Q: The target is the bacterial ribonuclease VapC, and the binder is a 66-residue minibinder.
Target sequence: MPLFDTDVLIDILRGKAGAKEAVLKYSGMENLISVITYGEILFGMREHEDEKTLMFLNAFKTVGVEKETAEIALDIKRRSKGHSLELYDCLIAAIAIKRNIPLITRNKKHYPDKRVRVITPEY
Starting binder sequence: PNIDAETKARLEVVADADYSEVRRLLRELAGAGGADEISLRHQILVTWLPGHDIDLEIAAIERRAQ

Backbone model:
Amino acid sequence: MPLFDTDVLIDILRGKAGAKEAVLKYSGMENLISVITYGEILFGMREHEDEKTLMFLNAFKTVGVEKETAEIALDIKRRSKGHSLELYDCLIAAIAIKRNIPLITRNKKHYPDKRVRVITPEY
Amino acid sequence: PNIDAETKARLEVVADADYSEVRRLLRELAGAGGADEISLRHQILVTWLPGHDIDLEIAAIERRAQ
Repeated sequence: MPLFDTDVLIDILRGKAGAKEAVLKYSGMENLISVITYGEILFGMREHEDEKTLMFLNAFKTVGVEKETAEIALDIKRRSKGHSLELYDCLIAAIAIKRNIPLITRNKKHYPDKRVRVITPEY
Repeated sequence: PNIDAETKARLEVVADADYSEVRRLLRELAGAGGADEISLRHQILVTWLPGHDIDLEIAAIERRAQ
């Protein structure tokens, strides 16, 4: 049960060569995205693309950010001395840590905390 | 060869037969929970993604990581 980051989903939606197969190699029966990823894709889609984009997103279960998630995100930021981490990256990492699941992303440098099990698909 | 707008709309209606199955799954998903929800989402994934070339111009939202 993996957590998919925004970048890999956008690569699939844009039809980047090899992205669909390389990313879905890590899919299981249940596949998660954060509400942050959901919102980022919604804000990036063009109005005429709504149906196809939402069909794709509904293949994933969207998970929210809770109070404990935010507290874990703060801990991640504080432990990542020397990195300028954005709130949304820390929140996504916190979801992966709390649920003890891998994060599927090509933005490995955004996730320096070693408690995050990062998987980087190649394509 | 260039395809006029009416012919393109006809081709999209034929491709829409594949979307009809996904739309049916989405309608069932709206009332589902637990194992049914998991199974339906998985069916959407395996039905839609292998059978469709997605080529959308999604704007990237940068998280100021650069």
Every structure and every binding effect discussed here is a computational prediction, not a measurement. Trial 1 is H52->Q, in the binder's helix 2. What does H52 touch, and what does the mutation do?

A: Nothing can be said about H52's contacts, because the model does not settle on how the starting sequence sits against the target. The mutation is predicted to be beneficial, so Q52 enters the parent sequence. The variant does get a usable predicted placement, but Q52 has no lasting contact in it. The contacts therefore don't explain the gain.

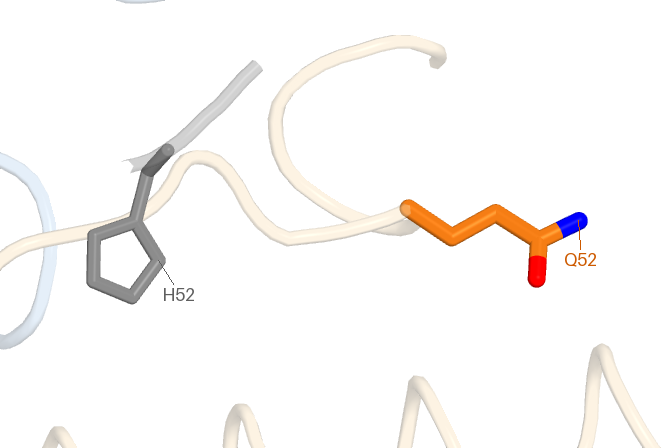
Trial 1, H52->Q, with the old side chain in gray and the new one in orange; no target residue (these would be blue) is close enough to be drawn. In every panel, a dashed line is a polar contact in that particular model; only those that persist from model to model count as bonds in the text.

Q: Trial 2 puts a charge in place of an oily side chain near the end of helix 2: L56->E. Is L56 buried against the target?

A: Not in this parent sequence, where L56 has no steady target contact. The mutation is predicted to be neutral, and the parent sequence stays as it is. E56 finds no steady partner either, though the binder shifts and the neighboring I54 loses its packing against the target's L13. A side chain that touches little probably has little to lose.

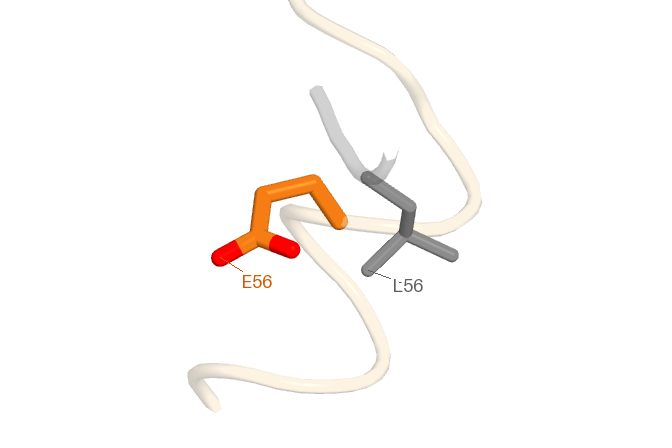
Trial 2, L56->E, with no target residue close enough to be drawn.

Q: Trial 3 makes two mutations together, L29->Q in helix 1 and R41->T in helix 2. What do the old residues do?

A: L29 only grazes the target's N58. R41 does much more: its side chain hydrogen-bonds to the backbone of N58 and F60 and lies against A59 and F60. The pair is predicted to be strongly deleterious, and the variant has no reliable placement. Threonine is too short to replace arginine's long, charged reach, which may be the larger loss, but the trial cannot separate the two mutations.

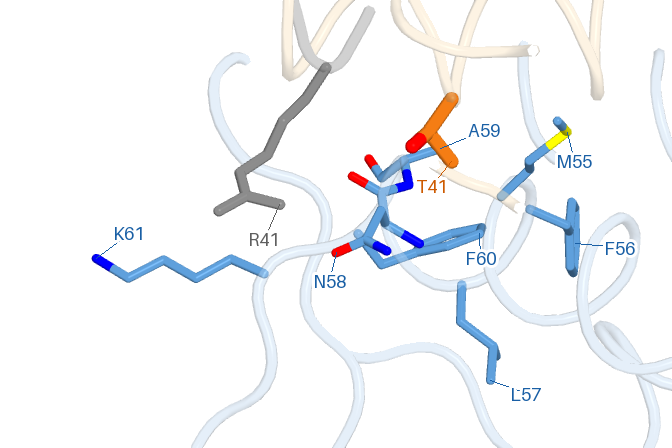
Trial 3, showing R41->T beside target residues M55, F56, L57, N58, A59, F60 and K61.

Q: Trial 4 is I38->A. This helix 2 residue packs against the target's M29 and E30. What happens when it is trimmed?

A: Trimming it is predicted to be neutral, so I38 stays. A38 keeps only a faint contact with M29 and E30. The packing here seems to contribute little by itself.

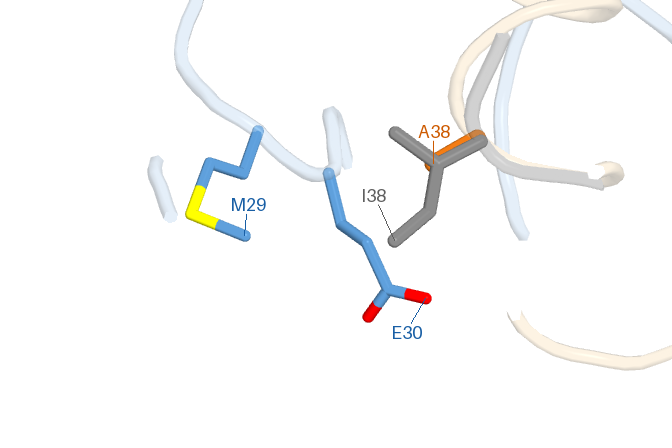
Trial 4, I38->A, with target residues M29 and E30.

Q: Trial 5 swaps one aromatic for a larger one in helix 1: Y19->W. What is Y19 resting on?

A: It packs against the target's K52 and M55. In this parent sequence the mutation is predicted to be deleterious, and the model no longer places the binder with confidence. Aromatic character is kept, so its loss cannot be the cause; the contacts leave the result unexplained.

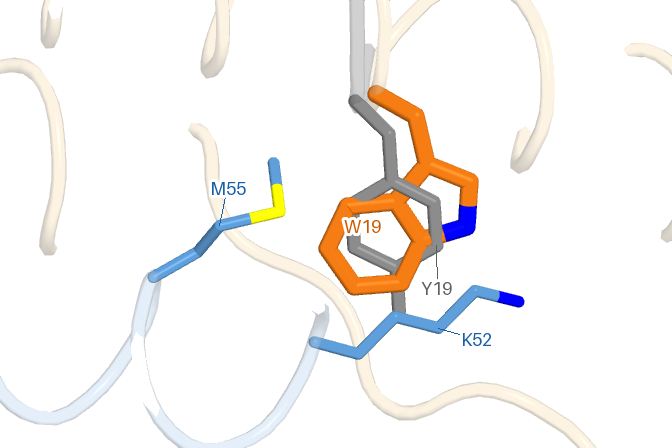
Trial 5, Y19->W, with target residues K52 and M55.

Q: Trial 6 is T47->D, in helix 2. T47 lightly touches the target's K20, so does an acid do better there?

A: Opposite charges should attract, yet T47->D is predicted to be deleterious. No dependable placement emerges, so there is no sign that D47 ever pairs with K20. Charge matching on paper is not enough, and the reason for the loss stays open.

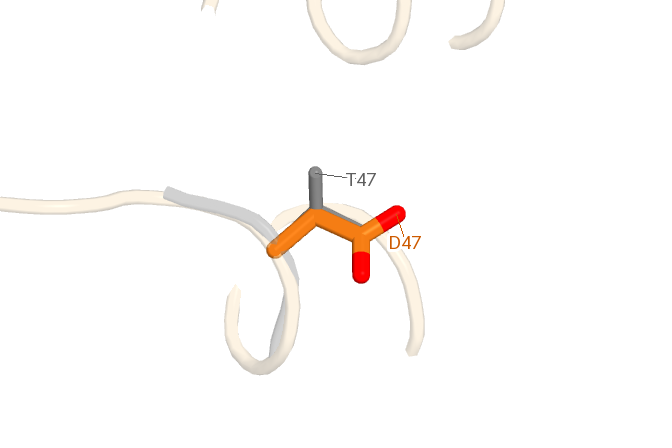
Trial 6, T47->D, with no target residue close enough to be drawn.

Q: Trial 7 combines V14->A in helix 1 with H42->D in helix 2. Is either old residue part of the interface?

A: Hardly: V14 has no steady target contact, and H42 just brushes the target's L24. Even so, the combination is predicted to be strongly deleterious, with no trustworthy placement. Such thin contacts don't account for so large a loss, and neither mutation can be blamed alone.

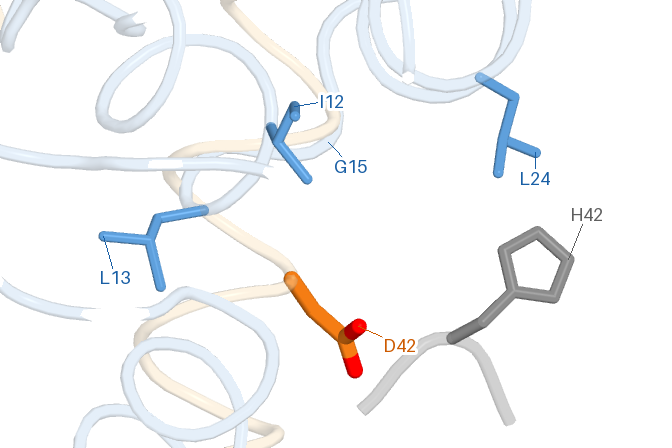
Trial 7, showing H42->D near target residues I12, L13, G15 and L24.

Q: Trial 8 removes a charge from helix 1 with D16->A. Does D16 have a partner on the target?

A: No steady one. As for the outcome, the mutation is predicted to be neutral, and D16 remains. A16 also makes no lasting contact, which fits a position that matters little to binding.

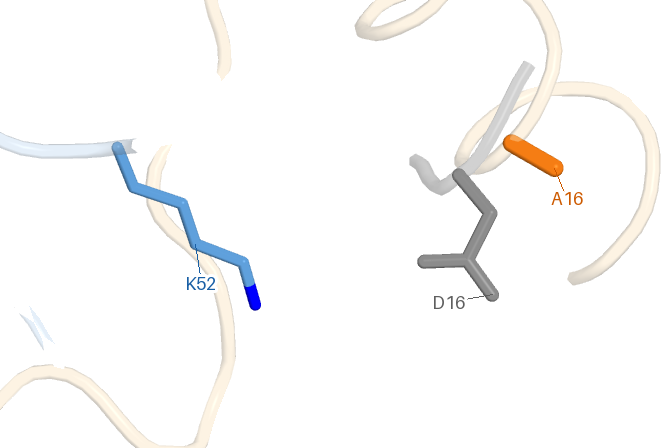
Trial 8, D16->A, with target residue K52 nearby.

Q: Trial 9 is A60->T, late in helix 2, where A60 lightly touches the target's G44. Does a small polar side chain change anything?

A: It is predicted to be neutral, although the contacts are rearranged. T60 hydrogen-bonds to the target's R14, and the binder shifts: R41 now packs on K61 and L49 on K20, while L45 loses its packing on F60. Gains and losses may roughly cancel.

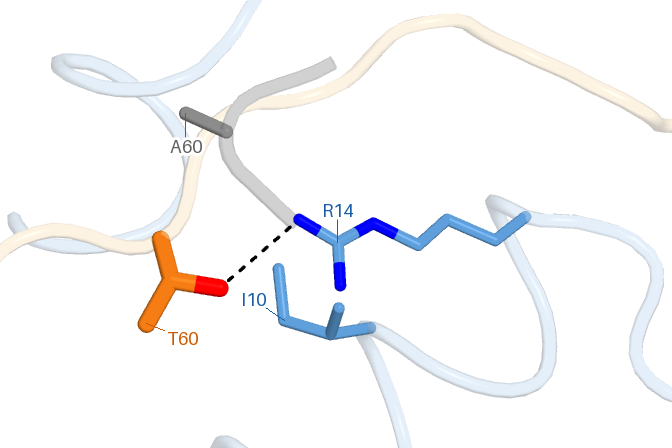
Trial 9, A60->T, with target residues I10 and R14.

Q: Trial 10 pairs Y19->H in helix 1 with V46->P in helix 2. What is at stake?

A: Y19's packing on the target's K52 and M55, and a hydrogen bond from V46's backbone to K20. Together the mutations are predicted to be deleterious, and the model loses its confident placement. Proline fits poorly within a helix, so V46->P is a plausible culprit, but Y19->H could contribute too.

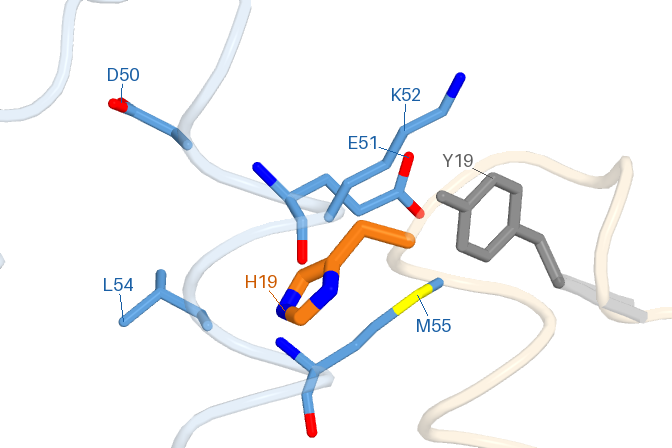
Trial 10, showing Y19->H beside target residues D50, E51, K52, L54 and M55.

Q: Trial 11 is subtle: L45->I, in helix 2. What does L45 hold?

A: It packs on the target's L24, A59 and F60, and its backbone hydrogen-bonds to K20. The swap is predicted to be deleterious, with no confident placement left. Isoleucine is just as oily but differently shaped, so the fit of the side chain, more than its greasiness, may be what counts.

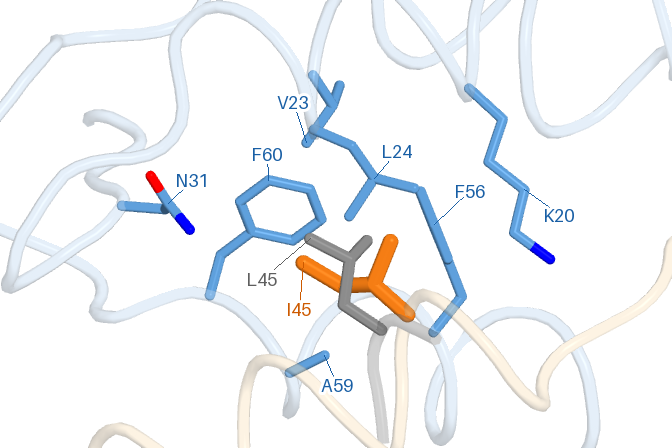
Trial 11, L45->I, with target residues K20, V23, L24, N31, F56, A59 and F60.

Q: Trial 12 makes the same kind of swap in helix 1, L26->I, where L26 packs on M55 and N58. Is the result the same?

A: No, here it is predicted to be neutral. I26 packs on the same two target residues, so this spot appears to accept either shape. Elsewhere, L29 and I44 gain packing on N58, while V46 loses its backbone hydrogen bond to K20. The parent sequence keeps L26.

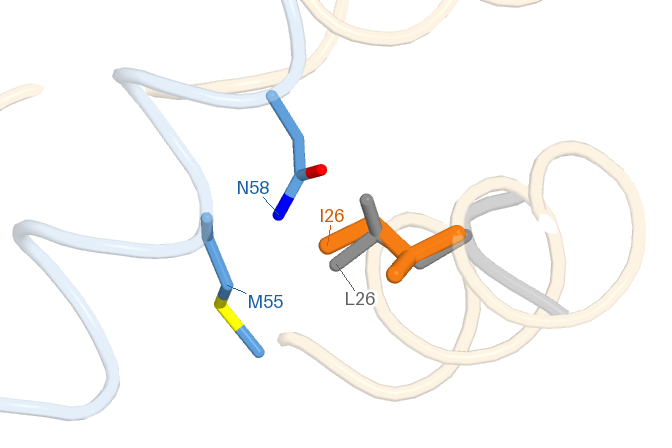
Trial 12, L26->I, with target residues M55 and N58.

Q: Trial 13 makes two mutations near the end of helix 2: A60->M and E62->M. What do they replace?

A: A60 makes a faint contact with the target's G44, and E62 forms a salt bridge with R14. Despite the loss of that bridge, the pair is predicted to be strongly beneficial, and both methionines join the parent sequence. Neither touches the target steadily. The binder shifts, so that R41 packs on K61, L45 on F56 and W48 on K52, but whether this explains the gain is unclear, as is each methionine's share.

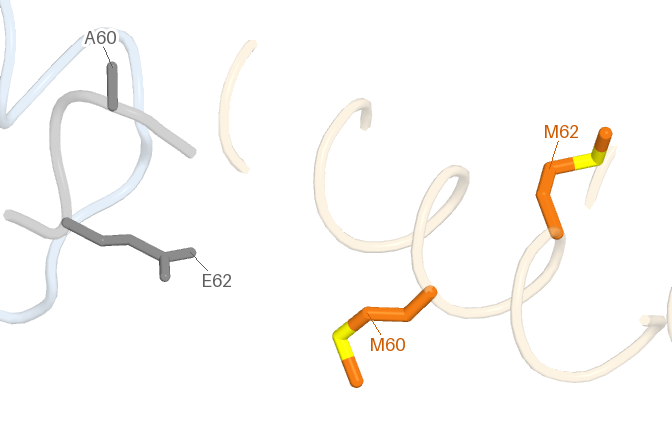
Trial 13, A60->M and E62->M, with no target residue close enough to be drawn.

Q: Trial 14 is P50->K, in the middle of helix 2. Does P50 touch the target?

A: Not steadily, and neither does K50. The mutation is nonetheless predicted to be strongly beneficial, and K50 is carried forward. L45 regains packing on F60, while W48 loses its contact with K52. Since proline suits the inside of a helix badly, the likeliest benefit is a steadier helix, not a new contact.

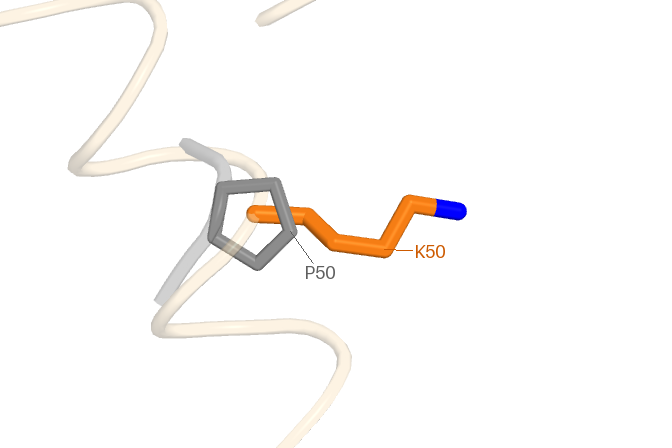
Trial 14, P50->K, with no target residue close enough to be drawn.

Q: Trial 15 returns to Y19->W, now in the updated parent sequence. Y19 still packs on K52 and M55. Does the background matter?

A: It seems to. This time the mutation is predicted to be neutral, and W19 packs on the same two target residues. W48 gains K52, while R23 loses M55 and L45 loses F56. Perhaps the newer parent sequence tolerates the larger ring better.

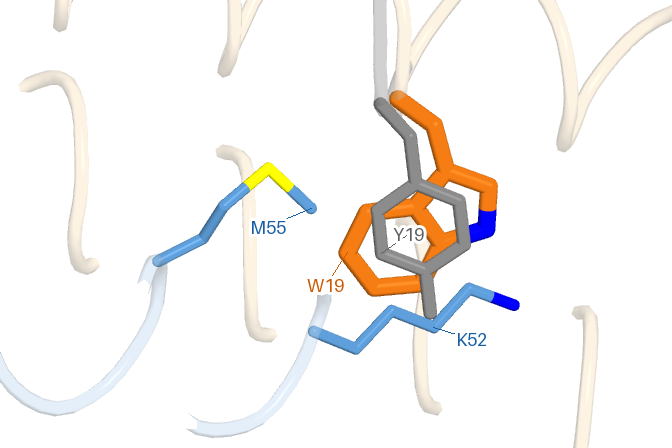
Trial 15, Y19->W, with target residues K52 and M55.

Q: Trial 16 is D53->W, in helix 2. What is D53's role?

A: It forms a salt bridge with the target's K20. Replacing it is predicted to be strongly deleterious. W53 merely grazes K52, the binder shifts, and D55 loses its own salt bridge with K52. Tryptophan is bulky and cannot answer K20's charge, which probably hurts on both counts.

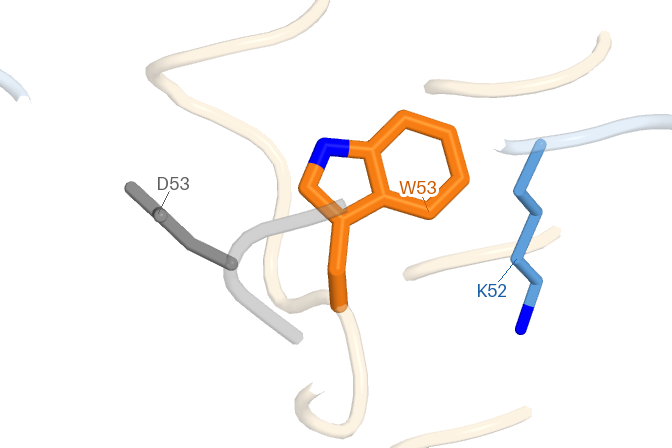
Trial 16, D53->W, with target residue K52.

Q: Trial 17 tries D53->Q at the same position, removing the charge but keeping a polar group. Is that enough for K20?

A: Apparently so: it is predicted to be neutral. Q53 hydrogen-bonds to K20 in place of the salt bridge, which suggests that a polar link can stand in for a charged one.

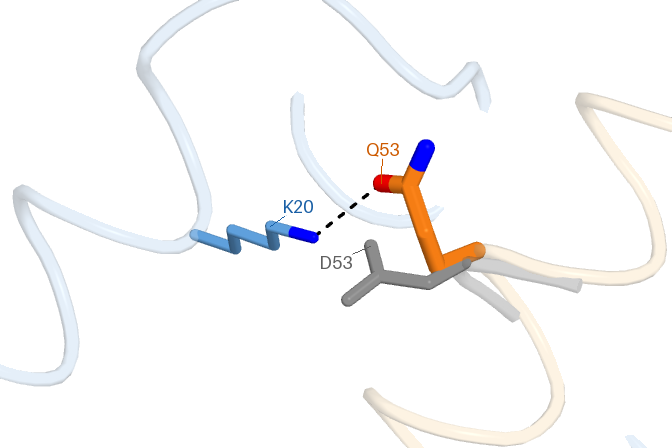
Trial 17, D53->Q, with target residue K20.

Q: Trial 18 is D53->E, which keeps the charge on a longer side chain. Does the extra length matter?

A: Not noticeably. E53 also forms a salt bridge with K20, and the mutation is predicted to be neutral, as expected when the chemistry is preserved. D53 stays.

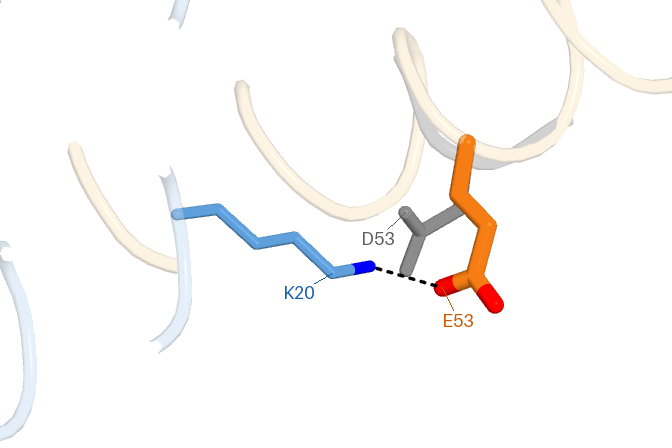
Trial 18, D53->E, with target residue K20.

Q: Trial 19 combines V22->I in helix 1 with H42->R in helix 2. What do these residues touch?

A: V22 packs on the target's M55; H42 has no steady contact. The pair is predicted to be neutral. I22 still packs on M55, and R42's side chain gains a hydrogen bond to the backbone of G28, but L45 loses F60 and L56 loses G15. The new bond may simply be offset.

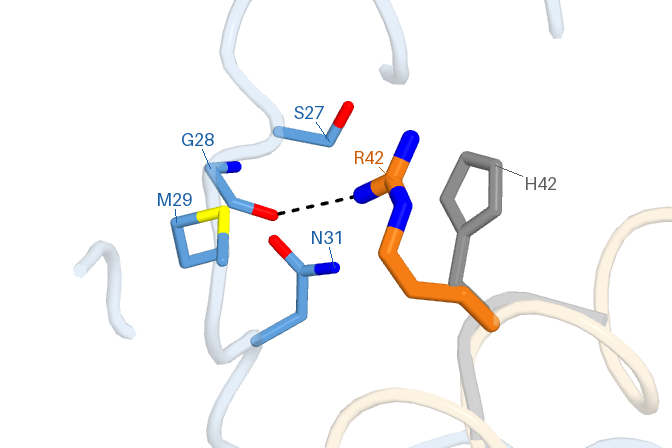
Trial 19, showing H42->R near target residues S27, G28, M29 and N31.

Q: Which sequence is the overall best, then?

A: The one from trial 14, carrying H52->Q, A60->M, E62->M and P50->K. It is predicted to bind far better than the starting sequence.
Final binder sequence: PNIDAETKARLEVVADADYSEVRRLLRELAGAGGADEISLRHQILVTWLKGQDIDLEIAMIMRRAQ

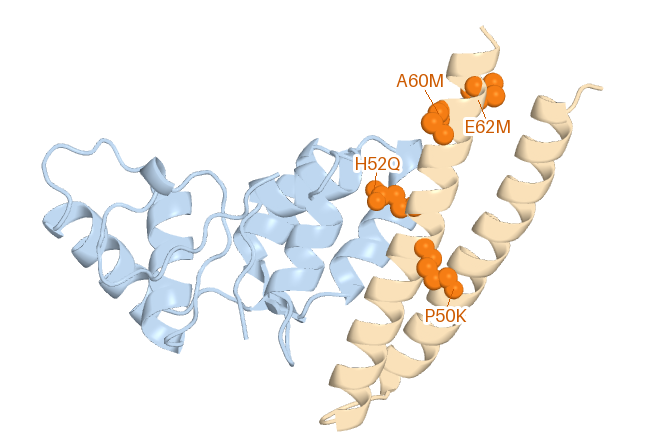
The whole final complex, with the target in pale blue, the binder in pale orange and the side chains that differ from the start as orange spheres.

Q: What does this target want from a binder?

A: The predictions favor two helices that combine oily packing with a few well-placed polar groups. On helix 1, Y19, V22 and L26 gather around the target's M55. Isoleucine serves as well as leucine at 26, and an aromatic suits 19, though tryptophan is neutral only in the later parent sequence.

On helix 2, L45 packs on F56, A59 and F60, and the predictions favor leucine over isoleucine there. W48 and L49 add oily contacts but are untested. R41 reaches the backbone of N58 and F60, and a long, positively charged side chain looks worth keeping, although its only test also changed L29. Position 53 needs a polar partner for K20: aspartate, glutamate and glutamine all serve, while tryptophan does not. I38 tolerates trimming.

Some of the largest predicted gains come from residues that don't touch the target, such as K50 and the M60 and M62 pair. The predictions therefore favor avoiding proline within helix 2, and they speak against an acid at 47 even though K20 is close by.